# Fitting a nanobody to the helices and loops of a flagellar protein

How can a binder cover greasy patches while satisfying the charges and backbone groups scattered among them? That is the problem posed by this site on a flagellar protein from Bacilli, where leucines and prolines lie beside acidic and basic side chains. All structures and outcomes here are computed, so read every effect on binding as a prediction.

Target sequence: MNQLQTVFDITVEMKQILDKDISSNEREATIEQLNNLLLQREPFLEQLTPPFSEQEDLLGKKLVLLNQEVQHLMDQLFSTLKTEIKQMNRQKKSNKNYTNPYHNVHVMDGMYLDKKK

Starting nanobody: QVQLVESGGGSVQAGGSLRLSCVASGDTRIIYIVGWFRQAPGKEREGVAALYLFLGVKYYADSVKGRFTVSLDNAKNTVYLQMNSLKPEDTALYYCAASVNFGGDVLDRGDYDYWGQGTQVTVSA

Co-folded model of the target and the binder:
Amino acid sequence: MNQLQTVFDITVEMKQILDKDISSNEREATIEQLNNLLLQREPFLEQLTPPFSEQEDLLGKKLVLLNQEVQHLMDQLFSTLKTEIKQMNRQKKSNKNYTNPYHNVHVMDGMYLDKKK
Amino acid sequence: QVQLVESGGGSVQAGGSLRLSCVASGDTRIIYIVGWFRQAPGKEREGVAALYLFLGVKYYADSVKGRFTVSLDNAKNTVYLQMNSLKPEDTALYYCAASVNFGGDVLDRGDYDYWGQGTQVTVSA
Repeated sequence: MNQLQTVFDITVEMKQILDKDISSNEREATIEQLNNLLLQREPFLEQLTPPFSEQEDLLGKKLVLLNQEVQHLMDQLFSTLKTEIKQMNRQKKSNKNYTNPYHNVHVMDGMYLDKKK
Repeated sequence: QVQLVESGGGSVQAGGSLRLSCVASGDTRIIYIVGWFRQAPGKEREGVAALYLFLGVKYYADSVKGRFTVSLDNAKNTVYLQMNSLKPEDTALYYCAASVNFGGDVLDRGDYDYWGQGTQVTVSA
């Protein structure tokens, strides 16, 4: 229960961040904050060990719904940032490509950032 | 309500690689877990790998860990099993299966609700 609850609580925190009005000059910092939360969440996801209790099954189903909503909001935020960078000659201001870690999780094997086996 | 179709099986020499595909159709939103199972002649069907679709967490049987990788292409509703460094003992009929429950033993065939027809993998010495 405690690993699953921790994953859920971190995901709630991400949702709360994404629910705010994020201005164009806050987008990069917000994405960095969200990426840090994903890194914090990853080890608890990796430690999830079925079978789960009935209580954990219920929480897991709630987590799946919440995670899908967060993925959608993250995809929107990253898409907006990529467009903004292209328009502003972003190669000279930032050589880093911002990658939505949830885009790779949405593919579901993706990247818990080169997650171990 | 869910149909699963495997493909990608075949014959390969030891040390080779194959990638199996499992295409899901129907009401796939109710699926939490996809598992890969195999059954060699005269043996029980055994769990090989499993993937929690929405969370991306993966599980592997000890016999395949480090050699097999399960993955999802969500746009195609397709789960893959990449099999590397194949051995003759990997010869089996491979099945994909889907569970509508979050909390099962992910390598126990009894916790899966929908099954594909299977695809044959043969590994020669």

Numbering is sequential along each chain, with no antibody scheme applied. Each candidate is made from, and compared with, the parent sequence: the best design so far. Edits always name binder residues.

## Contacts of CDR2 and CDR3

In CDR3, F102 nestles among target L4, F52, D57 and G60, and its backbone hydrogen-bonds to D57. How is binding affected by F102H?

Very negatively, the prediction says, and no reliable binding arrangement emerges. Histidine keeps a ring but is smaller and more polar, which probably suits this largely hydrophobic niche poorly.

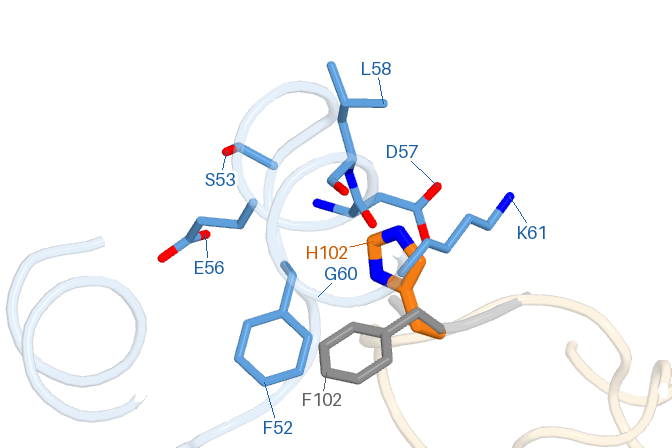
F102H laid onto the parent's pose near target F52, D57 and G60, with the old side chain gray, the new one orange and target residues blue. Only one of the repeated predictions is pictured each time, with dashes for its possible hydrogen bonds; the discussion ignores those that don't recur across predictions.

L55 in CDR2 lies against target L45 and L63, while V106 in CDR3 rests on target P50. After L55I/V106I, how well does this binder bind?

Probably less well than before, and its placement becomes uncertain. Both edits preserve hydrophobicity, so shape may matter, though neither can be blamed individually.

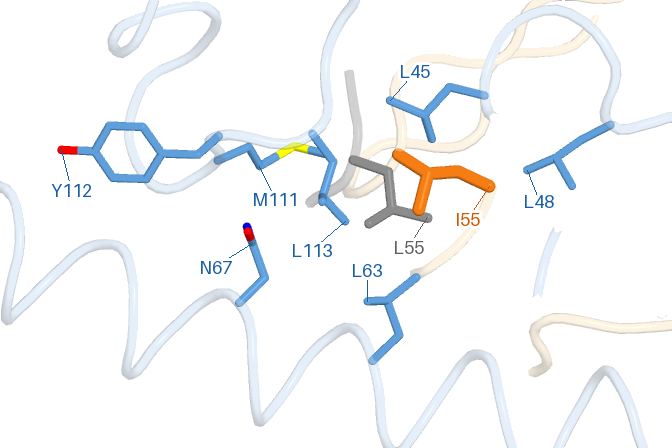
L55I beside target L45, L48 and L63.

F54 in CDR2 contacts target V64, Q68 and M108, with a backbone hydrogen bond to N67; F102 fills the niche beside target F52. What's the verdict on F54M/F102V?

Unfavorable: much weaker predicted binding, without a dependable model of the complex. Valine may leave the niche underfilled, but methionine's share is unknown.

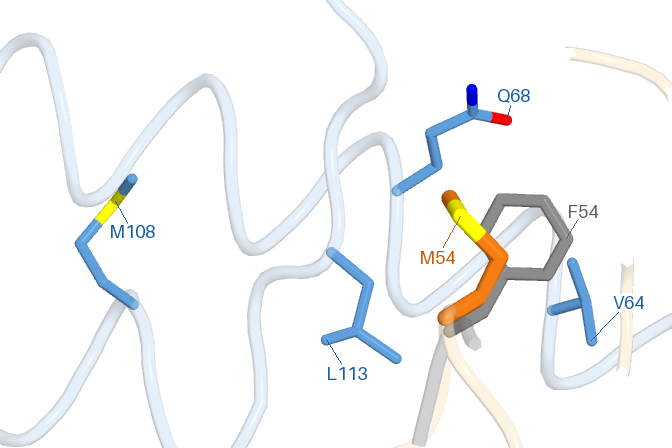
F54M near target V64, Q68 and M108.

The backbone of G103 hydrogen-bonds to target D57. Does G103S improve binding, or is it a liability?

Neither; it is predicted to be about neutral, and the parent sequence stays. Serine keeps the bond and also leans against D57. The binder repositions, gaining contacts with target L48, P50 and K61 while losing its grip on L45 and L63. These changes may cancel.

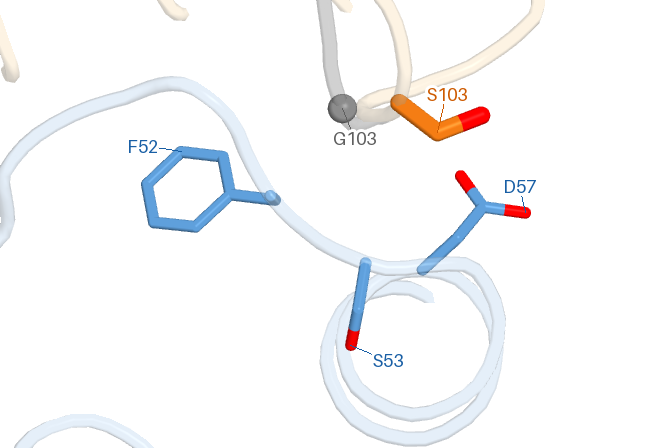
G103S beside target F52, S53 and D57.

In CDR2, G56 grazes target M108 and V57 sits against target L45. How is binding affected by G56E/V57Y?

Very negatively in the model, which finds no convincing fit. Added charge or bulk could disrupt this stretch of loop, but the edits are not separated.

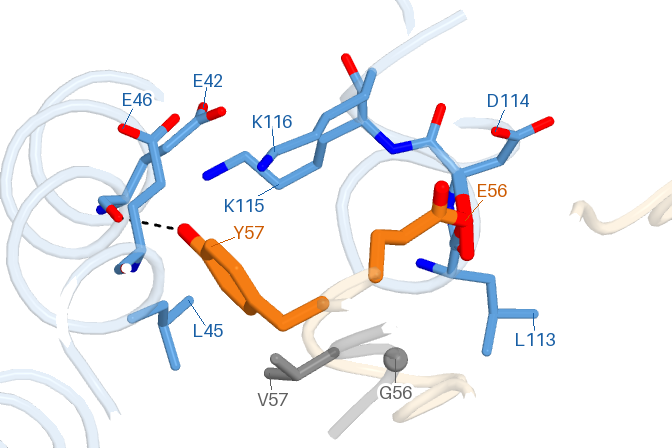
G56E/V57Y near target E42, L45, E46 and L113.

L53 in CDR2 touches target M108, and G103 supplies its backbone bond to target D57. After L53G/G103N, how well does this binder bind?

Probably less well, with its orientation unresolved. Removing leucine may loosen CDR2, or asparagine may fit less easily than serine at 103.

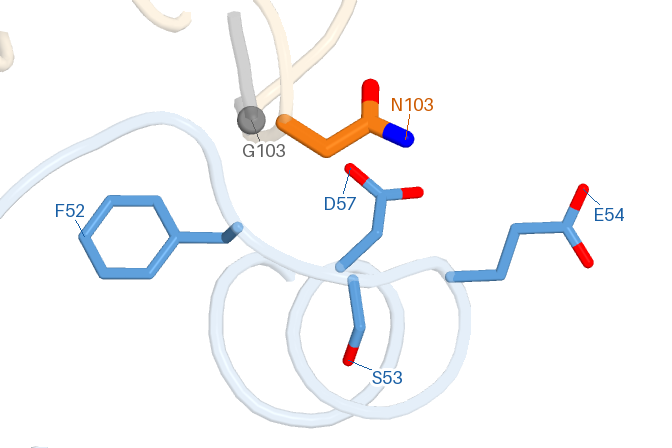
G103N near target F52, S53, E54 and D57.

## Around the target's proline-rich loop

Y59 in CDR2 hydrogen-bonds to the backbone of target L48 and lies against P50. F102 sits by target F52, farther along that loop. What's the verdict on Y59D/F102Y?

Unfavorable: binding is predicted to be far weaker, and no trustworthy arrangement appears. One edit removes a ring and the other adds a hydroxyl in close quarters; either could be responsible.

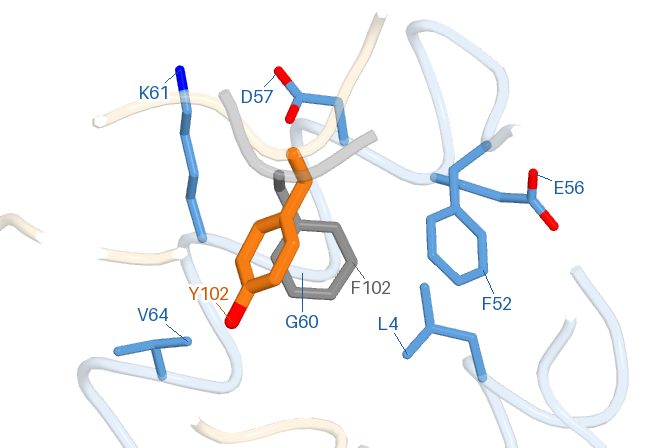
F102Y among target L4, F52, D57 and G60.

Now consider only Y59, with its contacts to target L48 and P50. Does Y59D improve binding, or is it a liability?

It is a severe predicted liability, again leaving placement uncertain. This edit alone could account for the previous result. Aspartate probably cannot cover the proline or replace tyrosine's hydrogen bond.

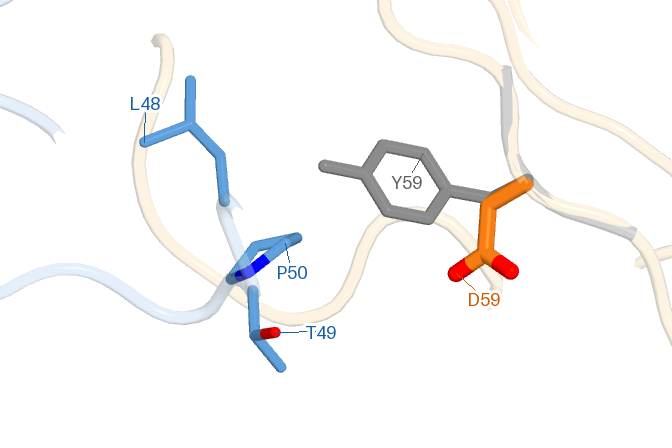
Y59D laid onto the parent's pose beside target L48, T49 and P50.

Glycine would remove the same side chain from target L48 and P50 without adding charge. How is binding affected by Y59G?

Negatively, according to the prediction, though less severely than by aspartate. No firm binding geometry emerges. Together, the two edits suggest that losing tyrosine is costly and that negative charge here adds a penalty.

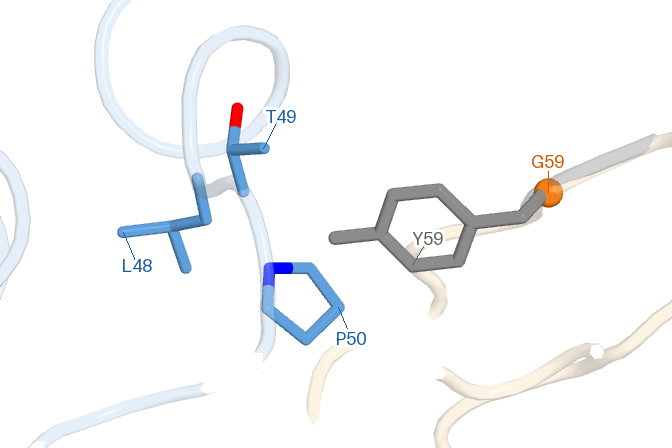
Y59G laid onto the parent's pose beside target L48, T49 and P50.

## CDR1 and the helix-facing part of CDR2

I30 and I31 in CDR1 make no lasting contact with the target. After I30S/I31A, how well does this binder bind?

Probably better than before, and this candidate becomes the parent sequence. Neither new residue engages the target consistently, but the binder resettles and G103 gains a backbone-to-backbone hydrogen bond with target F52. Smaller side chains may let the loops seat differently, an indirect effect that cannot be assigned to either edit.

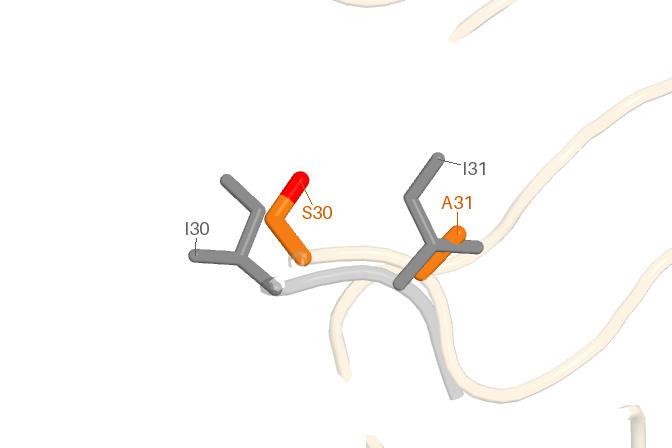
I30S/I31A, with no target residue close enough to be drawn.

In this parent, F54 touches target V64, and its backbone hydrogen-bonds to target N67. What's the verdict on F54D?

Favorable: much stronger predicted binding, so the edit is carried forward. D54 still touches V64 and hydrogen-bonds to N67. Elsewhere, F102 loses a contact with target K61, and G103 loses its bond to target F52. A small polar side chain may suit the neighborhood of target N67 and Q68, but the contacts do not explain so large a gain.

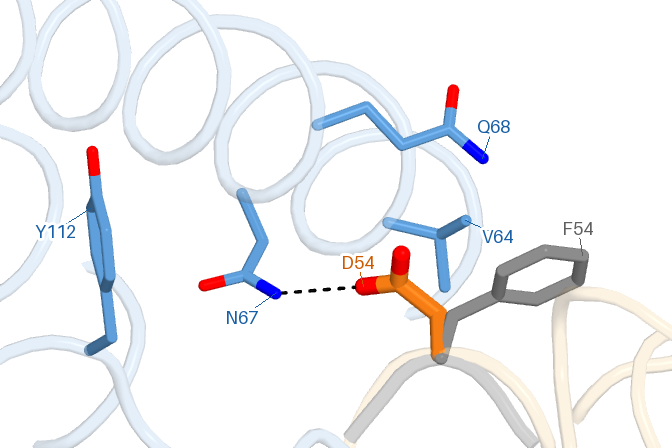
F54D beside target V64, N67 and Q68.

## CDR3 beside the target's F52 and D57

F102 now contacts target L4, F52, D57, G60 and V64, retaining its backbone bond to D57. Does F102L improve binding, or is it a liability?

It is a major predicted liability, with no reliable fit. Leucine is hydrophobic too, so greasiness alone seems insufficient. Taken with histidine's result, this suggests a need for a broad, flat, nonpolar ring.

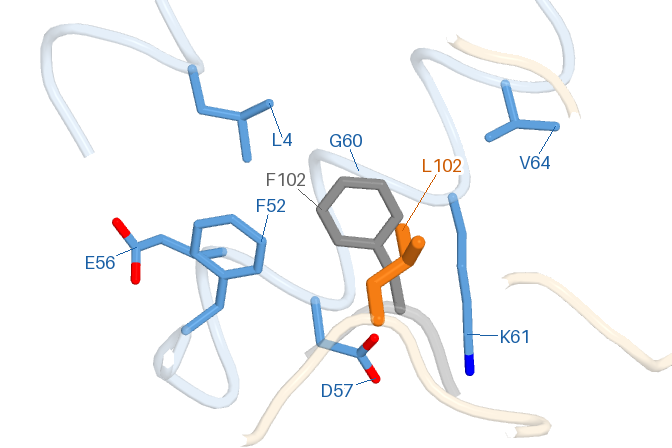
F102L among target L4, F52, D57, G60 and V64.

F102 occupies that same niche, while G104 only brushes target P50, P51 and F52. How is binding affected by F102Y/G104T?

Very negatively in the prediction, and the complex is poorly defined. The hydroxyl may crowd the niche, or branched threonine may strain the loop. Neither candidate containing F102Y isolates its effect.

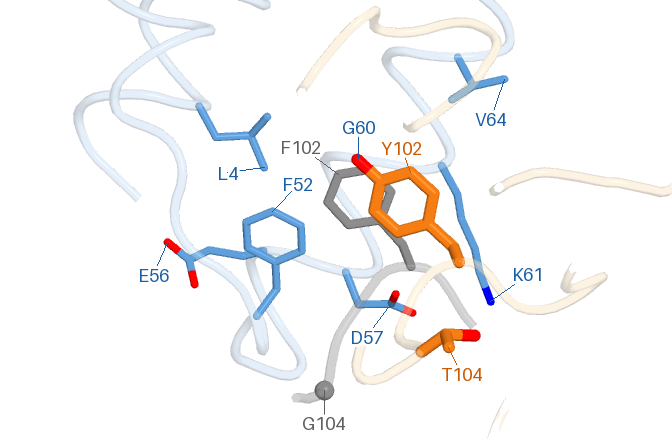
F102Y/G104T near target L4, F52, D57 and G60.

G103 bonds through its backbone to target D57, and G104 skims target P50, P51 and F52. After G103M/G104L, how well does this binder bind?

Probably far less well, with no settled placement. Two bulky side chains may prevent the turn from approaching the target closely.

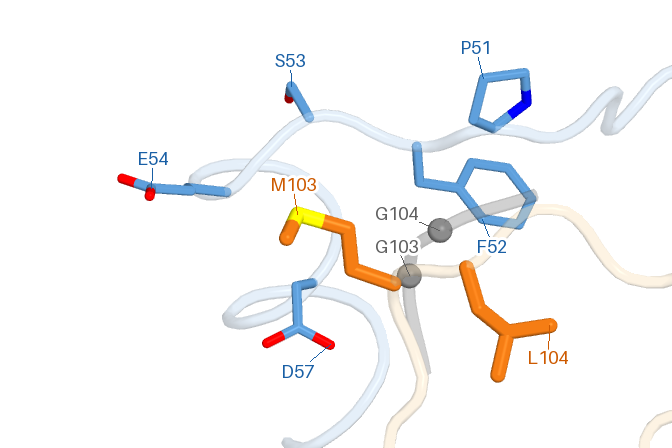
G103M/G104L near target P51, F52, S53 and D57.

S99 in CDR3 has no persistent partner on the target, and G104 lies lightly against target P50, P51 and F52. What's the verdict on S99T/G104A?

Favorable: stronger predicted binding, and both edits join the parent sequence. T99 likewise has no regular partner, and A104 just grazes P50 and P51. The binder adjusts its position, restoring the backbone bond between G103 and target F52. The added methyl groups may steady the loop, though their separate effects are unknown.

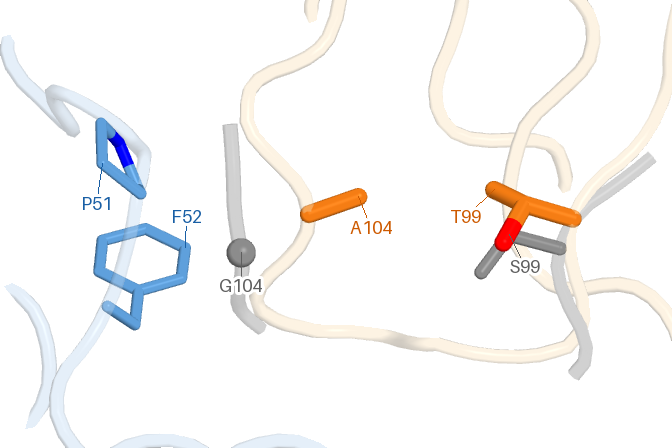
S99T/G104A beside target P51 and F52.

## The flanks of the interface

Y32 in CDR1 rests against target K61 and V64, while the binder's Y52 in CDR2 brushes target P50 and F52. Does Y32E/Y52W improve binding, or is it a liability?

It is a large predicted liability. W52 presses more fully against P50 and F52, but E32 only grazes V64. The binder moves, losing the hydrogen bonds from Y59 to target L48 and from F102 to target D57, plus D105's contact with target P51. Tryptophan may wedge the partners apart, or losing the ring at 32 may remove a support.

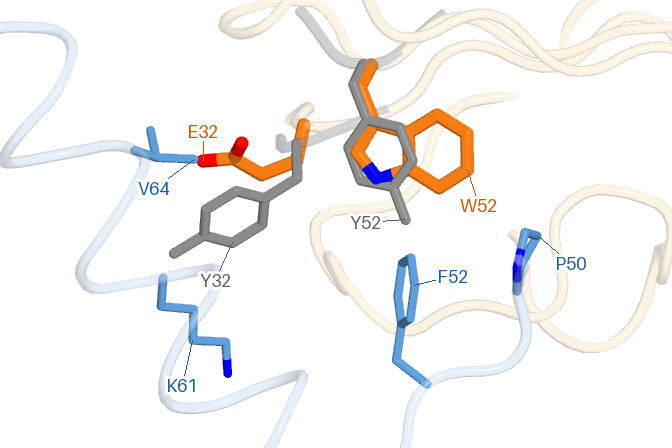
Y32E/Y52W near target P50, F52, K61 and V64.

The binder's Y52 lightly touches target P50 and F52. K58, which forms a salt bridge with target D109 in the starting design, has no consistent partner in this parent. How is binding affected by Y52V/K58R?

Very negatively, the model predicts. V52 makes no sustained contact, and R58 only skims target D114 and K115. Tyrosine may help support the loops, but these slight contact changes do not account for the drop.

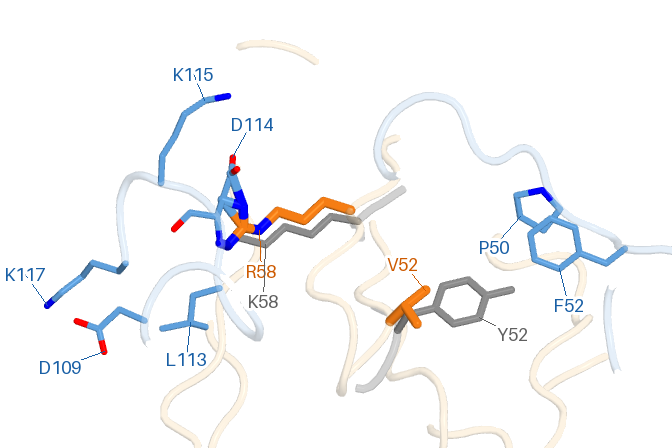
Y52V/K58R near target P50, F52, D114 and K115.

## What this target wants from a binder

The best design carries I30S/I31A/F54D/S99T/G104A. It has a confidently modeled interface and is predicted to bind far better than the start.

Final nanobody: QVQLVESGGGSVQAGGSLRLSCVASGDTRSAYIVGWFRQAPGKEREGVAALYLDLGVKYYADSVKGRFTVSLDNAKNTVYLQMNSLKPEDTALYYCAATVNFGADVLDRGDYDYWGQGTQVTVSA

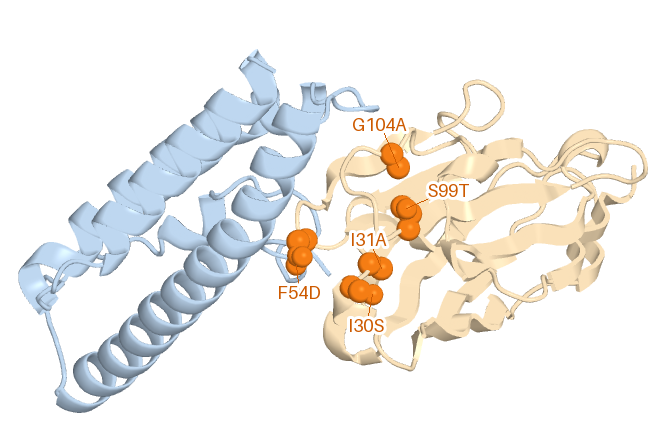
The final complex, with the target pale blue, the binder pale orange and side chains that differ from the start shown as orange spheres.

The predictions favor two aromatic anchors on the binder: F102 against target F52, D57, G60, K61 and V64, and Y59 covering target P50 while hydrogen-bonding to the backbone of L48. Every candidate that replaces either one is predicted to bind less well.

Around them, the model places Y32 against target K61 and V64, L55 against target L45, L63 and N67, and V57 against target L45. The binder's D105 and V106 cover target P51 and P50, respectively. Evidence for keeping Y32, Y52, L55, V57 and V106 comes only from paired edits.

At binder position 54, the predictions strongly favor aspartate over phenylalanine, beside target V64 and N67. They also favor a compact CDR3 turn whose backbone can bond to target F52 and D57, with glycine at 103 (serine is tolerated) and alanine at 104, paired with T99. Small residues at 30 and 31 appear to help indirectly.

The predictions argue against bulk in that turn, negative charge at 59, and the assumption that a similar side chain, or a closer contact at one spot, makes a better interface.